The binder covers a surface of a gammaproteobacterial restriction endonuclease formed by a helix near the N-terminus and the strand that follows it. The binder is a 114-residue nanobody (VHH), and both chains are numbered sequentially, without an antibody numbering scheme. All structures and binding outcomes described here are computed, not measured.

Target sequence: MSTNKGKDGEMRVLRLLSHIVEAEENCDVTRHTNTNTADGGADLILEHPQGLLPHLGAVASGEDNIQLPDLSDAQKVKTRIDVKTTENKLGPDVVKKFAGDIRRNPDCDGHVLMGGSDLSNQAKSDFKEIQDAQAEVGKTVVYIPNSGVENLERHYTALPKSSSGDEDLT

Starting nanobody sequence: QVQLVESGGGLVQVGGSLRLSCVVSGSDFSKQLIGWYRQAPGKRREMVADIDPFGDIAYAGSVKGRFTISRDNAKKTSYLQMNNVKPEDTGVYYCRLLEDRLYWGQGTQVTVSS

The predicted pose of the binder on its target:
Amino acid sequence: MSTNKGKDGEMRVLRLLSHIVEAEENCDVTRHTNTNTADGGADLILEHPQGLLPHLGAVASGEDNIQLPDLSDAQKVKTRIDVKTTENKLGPDVVKKFAGDIRRNPDCDGHVLMGGSDLSNQAKSDFKEIQDAQAEVGKTVVYIPNSGVENLERHYTALPKSSSGDEDLT
Amino acid sequence: QVQLVESGGGLVQVGGSLRLSCVVSGSDFSKQLIGWYRQAPGKRREMVADIDPFGDIAYAGSVKGRFTISRDNAKKTSYLQMNNVKPEDTGVYYCRLLEDRLYWGQGTQVTVSS
């Protein structure tokens, strides 16, 4: 497994979001640099029509040929995206910090944890509890693993190429 | 304040070449994703090419092999070299910078004539 600066996971996600906002109506993305205190991630805000986030989740899970419903009249909402750049599973400590960030961002209607190969078993259980609790107050919480990012990239068509020769995928 | 200024647009004959420039001010340009988008009349704006701070480039399939994006961090400038242009390349070309949010230039018109 290799790491390199040409494959910065935050830049990869920013590029993906920038393609999503051009492909979908009434979307925008903002980036909060210097918000990182301890977790090493960036605080990204996607503004989008209500209903888009479940669609992105379905695409990320590998569903093909799904059609976005007409969202032209939908209320514009904010989703906070927490990017983790590891190739490893995300553990309970990551999910605990993510839950704290939800509480600190009450103006967001959606929250996405993005990255890692998967959630650990305890993290999955913890994440489900958070997801259910937020649904009771009308908020959407989604986990997208690295494979889900790949699915979104495939759907939204502008995948960056590896260039510098520091990664040998085939 | 972040500003993007495109230049180099104009009339070009089918099969010809044109070079667009985008000068960026008010940003730490070398650390940002910069890209080119285009919009033909009555169509949605579409991605043409982008280049990240690490030199990773993506092209739309319709321009791959004909267009080349580059950046000069010292001049805070991105270039789009358009070769072998086609009538469907006609449109307004915008540069876009992804910093704390998306910033757009005002656009430069490219018209491909036969």

In the starting model, the nanobody's CDR1 and CDR2 gather around target Met11 and Arg15, and CDR3 runs from target Leu14 and Ser18 to the strand at Val29 and Arg31. Framework residues meet target Glu22 and Glu25. Each variant carries one nanobody mutation and is compared with the baseline, the best design up to that point.

Leu102Ser alters a CDR3 residue that rests against target Val29. The variant is far less likely to bind, by the model, and has no reliable pose. A small polar serine probably cannot cover the nonpolar valine as leucine does.

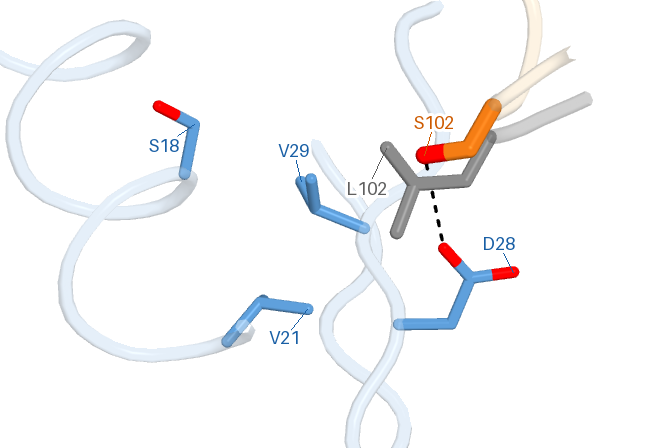
Leu102Ser near target Ser18, Val21, Asp28 and Val29, with the old side chain gray, the new one orange and target residues blue. Here and below, any dashes link polar atoms that lie close in one sampled model; the description keeps to bonds found in a majority of the models.

Phe54Tyr adds a hydroxyl to a CDR2 ring that lies against target Asp8. Predicted affinity is essentially unchanged, and Phe54 stays. The tyrosine contacts target Lys7 instead, apparently an even trade.

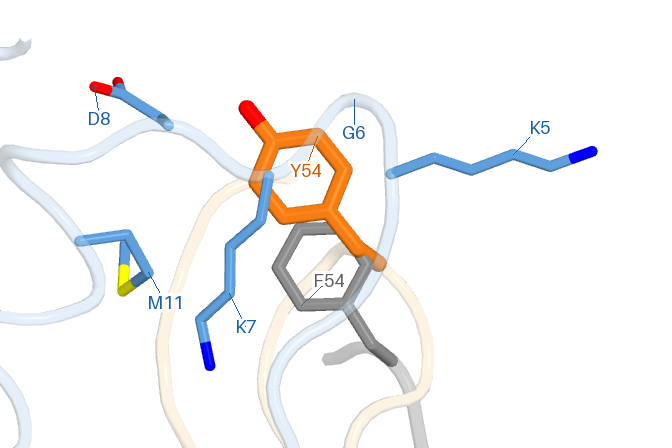
Phe54Tyr with target Lys5, Gly6, Lys7, Asp8 and Met11.

Leu33Glu puts an acid in CDR1, where leucine presses against target Arg15. This is predicted to destabilize the complex severely, and the model cannot place the nanobody with confidence. Although glutamate could pair with arginine, the site may depend on a close nonpolar fit, and nanobody Asp50 and Asp52 already supply negative charge.

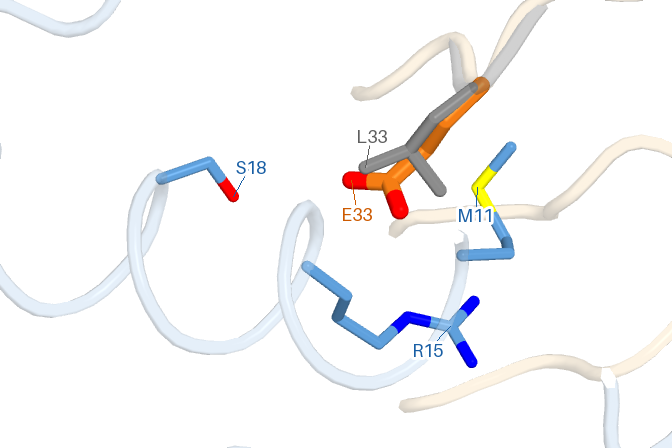
Leu33Glu, laid onto the baseline pose, with target Met11, Arg15 and Ser18.

Leu98Lys replaces the CDR3 leucine that touches target Leu14. Predicted affinity decreases sharply, and no dependable pose emerges. Burying a charged amine against a hydrophobic patch is a likely cost.

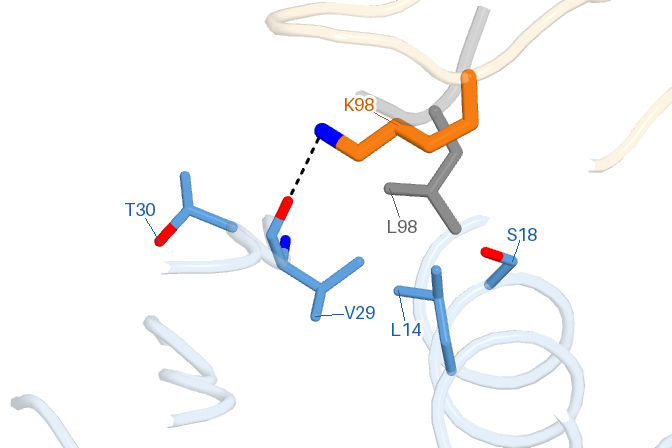
Leu98Lys with target Leu14, Ser18, Val29 and Thr30.

Glu99Asp shortens a CDR3 acid that only grazes target Arg31. The variant is more likely to bind, by the model, and becomes the baseline. Residue 99 now makes a backbone hydrogen bond with Arg31, suggesting that the shorter side chain helps the loop settle against the strand.

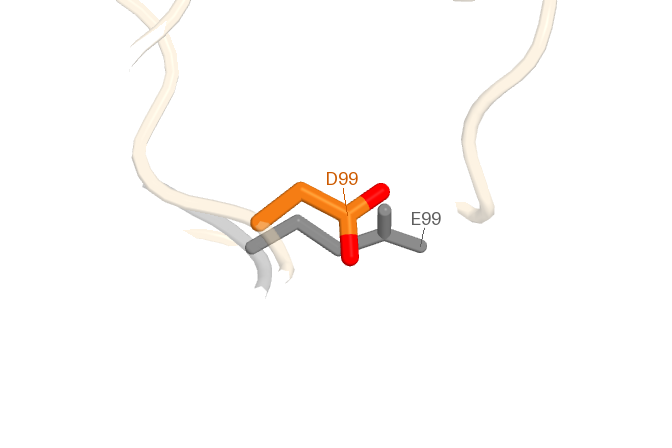
Glu99Asp, with no target residue close enough to be drawn.

Gly55Leu adds a side chain at a CDR2 position with no persistent target contact. The model finds binding about as likely as before, so glycine is retained. The pose shifts, but the leucine also finds no steady partner.

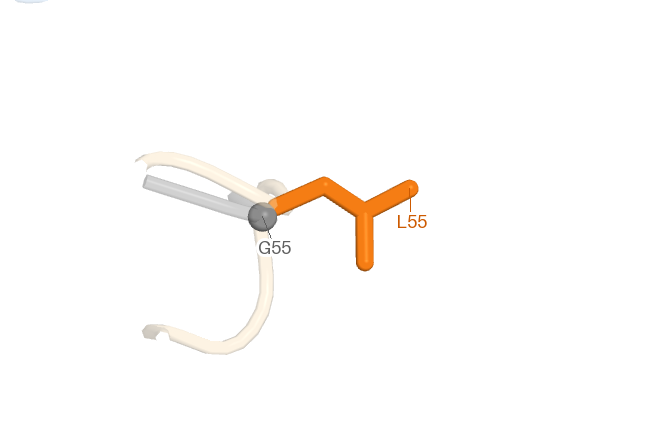
Gly55Leu, with no target residue within drawing range.

Arg101Val changes a CDR3 residue that brushes target Val29 and Thr30. Predicted affinity decreases, and the mutation is dropped. Valine makes the same faint contacts, while nanobody Phe54 gains one with target Lys7. These contacts do not explain the decline.

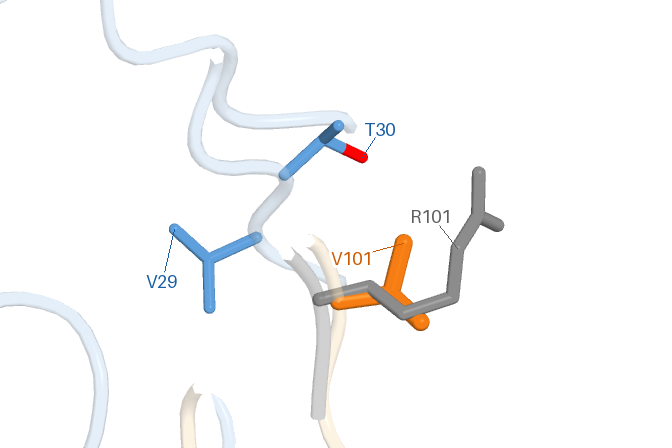
Arg101Val with target Val29 and Thr30, the old binder laid onto the new pose.

Pro53Leu exchanges the CDR2 proline seated on target Met11. By the model, binding becomes much less likely. Leucine still meets Met11, and new contacts appear from nanobody Phe54 to target Asn4 and Lys7 and from nanobody Leu102 to target Val21. Since contacts are added, the cause may lie in the loop shape that proline's rigid ring maintains.

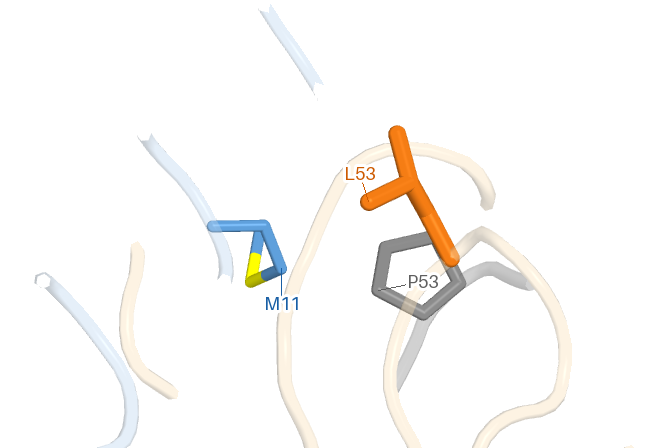
Pro53Leu with target Met11.

Ile51Leu moves a side-chain branch in CDR2, at a residue in marginal contact with target Arg15. There is no appreciable change in predicted affinity, and the baseline stands. Leucine is just as peripheral, and an added contact between nanobody Leu102 and target Val21 brings no evident benefit.

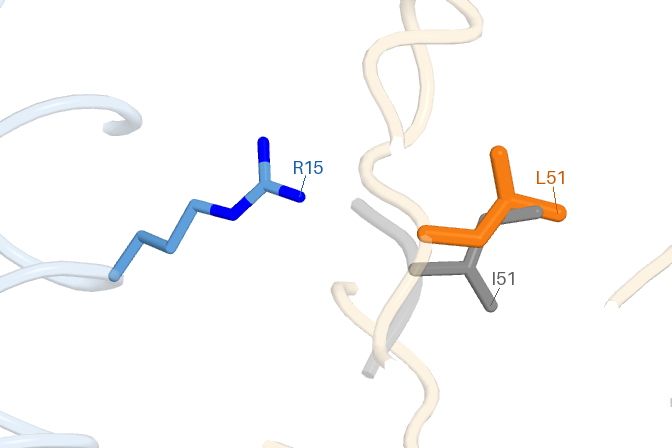
Ile51Leu with target Arg15.

Asp50Ser removes a CDR2 carboxylate that lies against target Arg15, forms a salt bridge with it and hydrogen-bonds to target His19. Strong destabilization of the complex is predicted, with no well-defined pose. Serine, neutral and shorter, presumably cannot serve the arginine and histidine together.

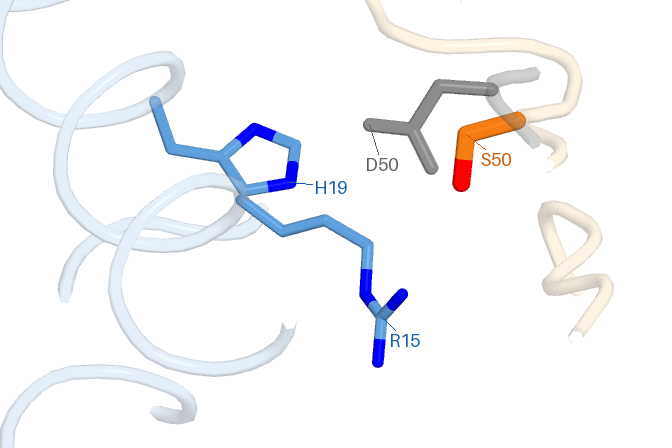
Asp50Ser with target Arg15 and His19.

Leu98Pro returns to the CDR3 leucine beside target Leu14. This variant is far less likely to bind, by the model, and its placement is uncertain. Proline is nonpolar, but it has little reach and restricts the backbone, either of which could spoil the fit.

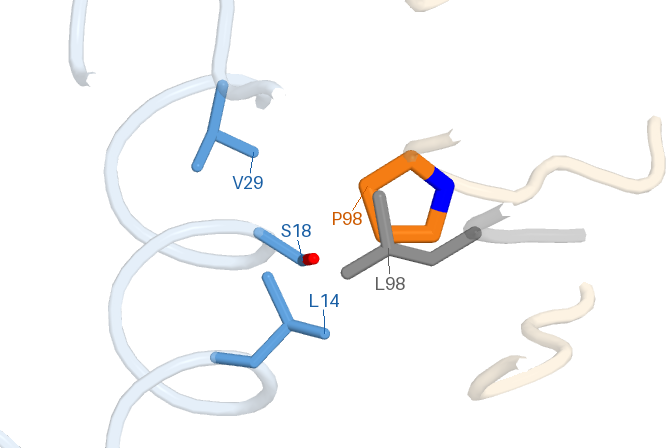
Leu98Pro with target Leu14, Ser18 and Val29.

Asp56Glu lengthens a CDR2 acid that, in the current baseline, touches target Gly6 and holds target Arg15 through a salt bridge and a backbone hydrogen bond. Predicted affinity holds roughly level, and aspartate is kept. Glutamate retains only the hydrogen bond, and nanobody Asp50 loses its packing against Arg15. The salt bridge from position 56 therefore seems dispensable, perhaps because other acids attend the same arginine.

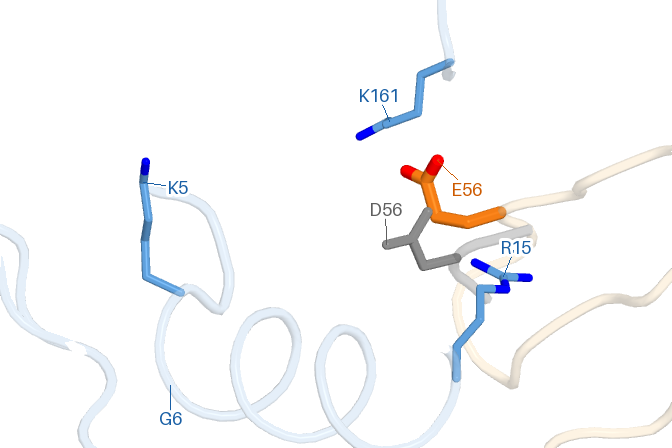
Asp56Glu with target Lys5, Gly6, Arg15 and Lys161.

Tyr59Phe takes the hydroxyl from a CDR2 residue that skims target Ala158 and Leu159. The mutation is predicted neither to stabilize nor to destabilize the complex noticeably, and is not adopted. The ring remains marginal, so the hydroxyl probably matters little. Elsewhere, nanobody Phe54 picks up target Lys7 and Asp50 loses its packing against target Arg15.

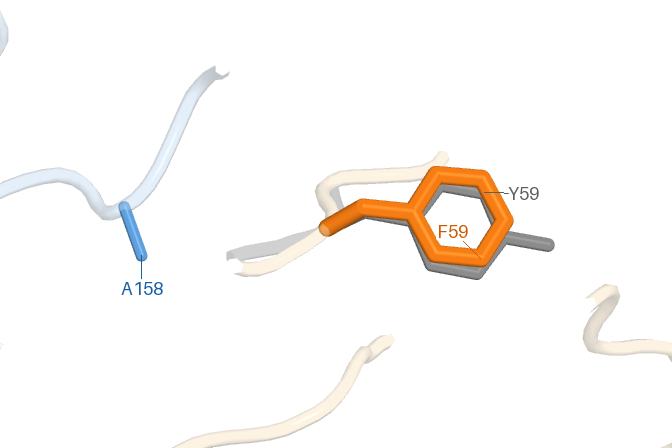
Tyr59Phe with target Ala158.

Leu98Phe places an aromatic ring where the CDR3 leucine contacts target Leu14. Predicted affinity increases, and the mutation joins Glu99Asp in the baseline. Phenylalanine reaches target Leu14, Ser18 and Val29, and the residue gains a backbone hydrogen bond with target Arg31. The ring appears to fill the space between helix and strand, offering a broad uncharged surface that lysine and proline lack.

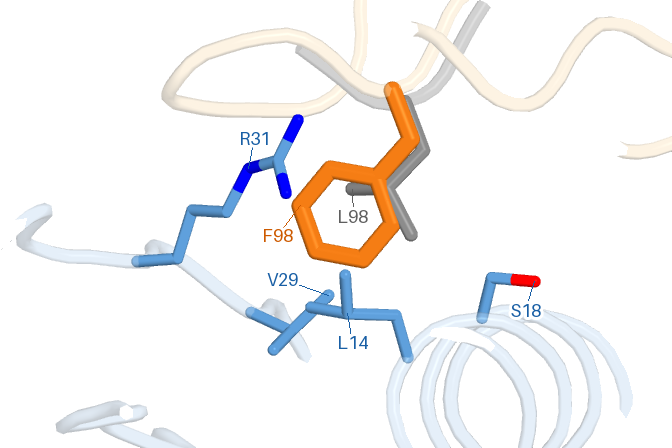
Leu98Phe with target Leu14, Ser18, Val29 and Arg31.

Leu33Gly deletes the CDR1 side chain lying along target Arg15. The result is a steep decrease in predicted affinity, without a trustworthy pose. Glycine likely leaves a gap and loosens the loop, again suggesting a need for close nonpolar packing.

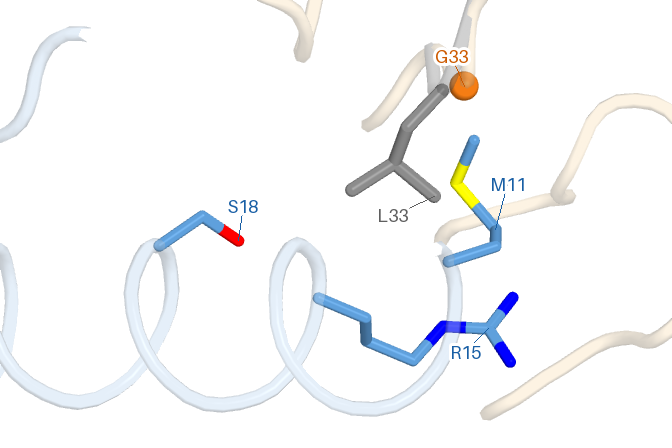
Leu33Gly, laid onto the baseline pose, with target Met11, Arg15 and Ser18.

Leu33Phe enlarges that same leucine next to target Arg15. It is predicted to destabilize the complex greatly. The ring still contacts Arg15, while nanobody Phe54 gains target Met11 and nanobody Arg101 gains target Thr30, so lost contacts are not the explanation. With glutamate and glycine also disfavored, the position seems to need leucine's size and shape as well as its hydrophobicity.

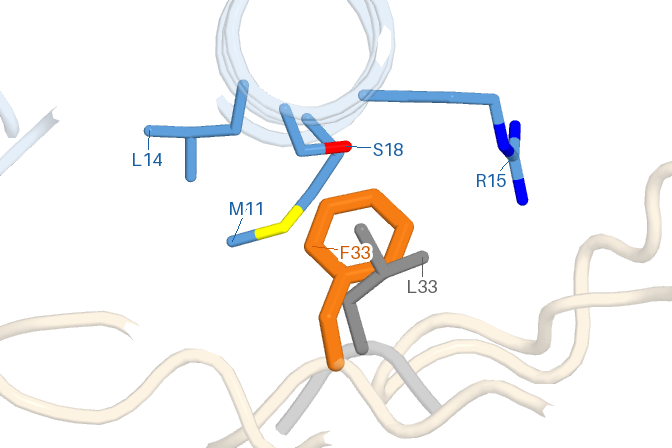
Leu33Phe with target Met11, Leu14, Arg15 and Ser18.

Ala58Ile extends a small CDR2 residue that scarcely reaches target Arg15. By the model, this variant is more likely to bind, and it becomes the baseline. Isoleucine sits against both Arg15 and target Thr157, probably filling space that alanine leaves open between the helix and a C-terminal loop.

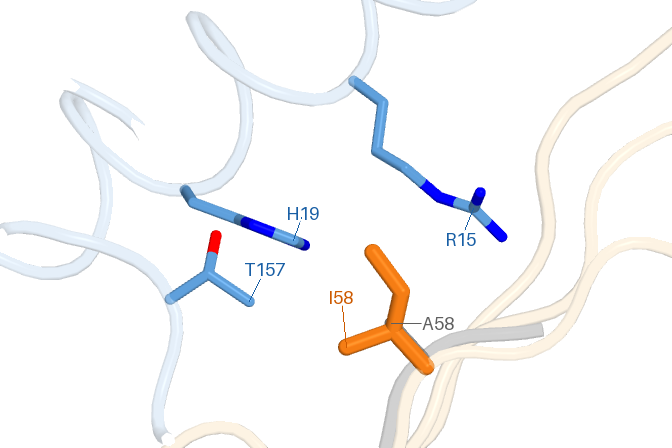
Ala58Ile with target Arg15, His19 and Thr157.

The best design overall combines Ala58Ile, Leu98Phe and Glu99Asp. It has a confidently modelled interface and a predicted affinity far above that of the starting nanobody.

Final nanobody sequence: QVQLVESGGGLVQVGGSLRLSCVVSGSDFSKQLIGWYRQAPGKRREMVADIDPFGDIIYAGSVKGRFTISRDNAKKTSYLQMNNVKPEDTGVYYCRLFDDRLYWGQGTQVTVSS

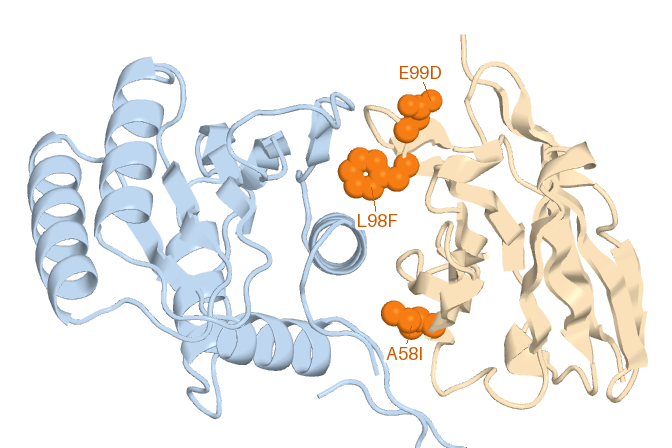
The whole final complex, with the target pale blue, the nanobody pale orange and side chains that differ from the start as orange spheres.

Against this target, the predictions favor enclosing its Arg15 with both acidic and aliphatic side chains. On the nanobody, that means aspartate at 50, which also reaches target His19, a snug leucine at 33 and isoleucine at 58. Asp52 and Asp56 add salt bridges, although the former is untested and the latter tolerates glutamate. Proline is preferred at 53, against target Met11.

Along target Leu14, Ser18 and the strand from Val29 to Arg31, the predictions favor an aromatic ring at nanobody position 98, a short acid at 99 and leucine at 102, with backbone hydrogen bonds to Arg31. Nanobody Arg96 on target Ser18, and Tyr37, Arg45 and Trp104 on target Glu22, persist in the models but are not varied. The substitutions tried at 51, 54, 55 and 59 make little difference. The changes to avoid, by the model, are charge or a poorly fitting size at 33, lysine or proline at 98, serine at 50 or 102, leucine at 53 and, less severely, valine at 101.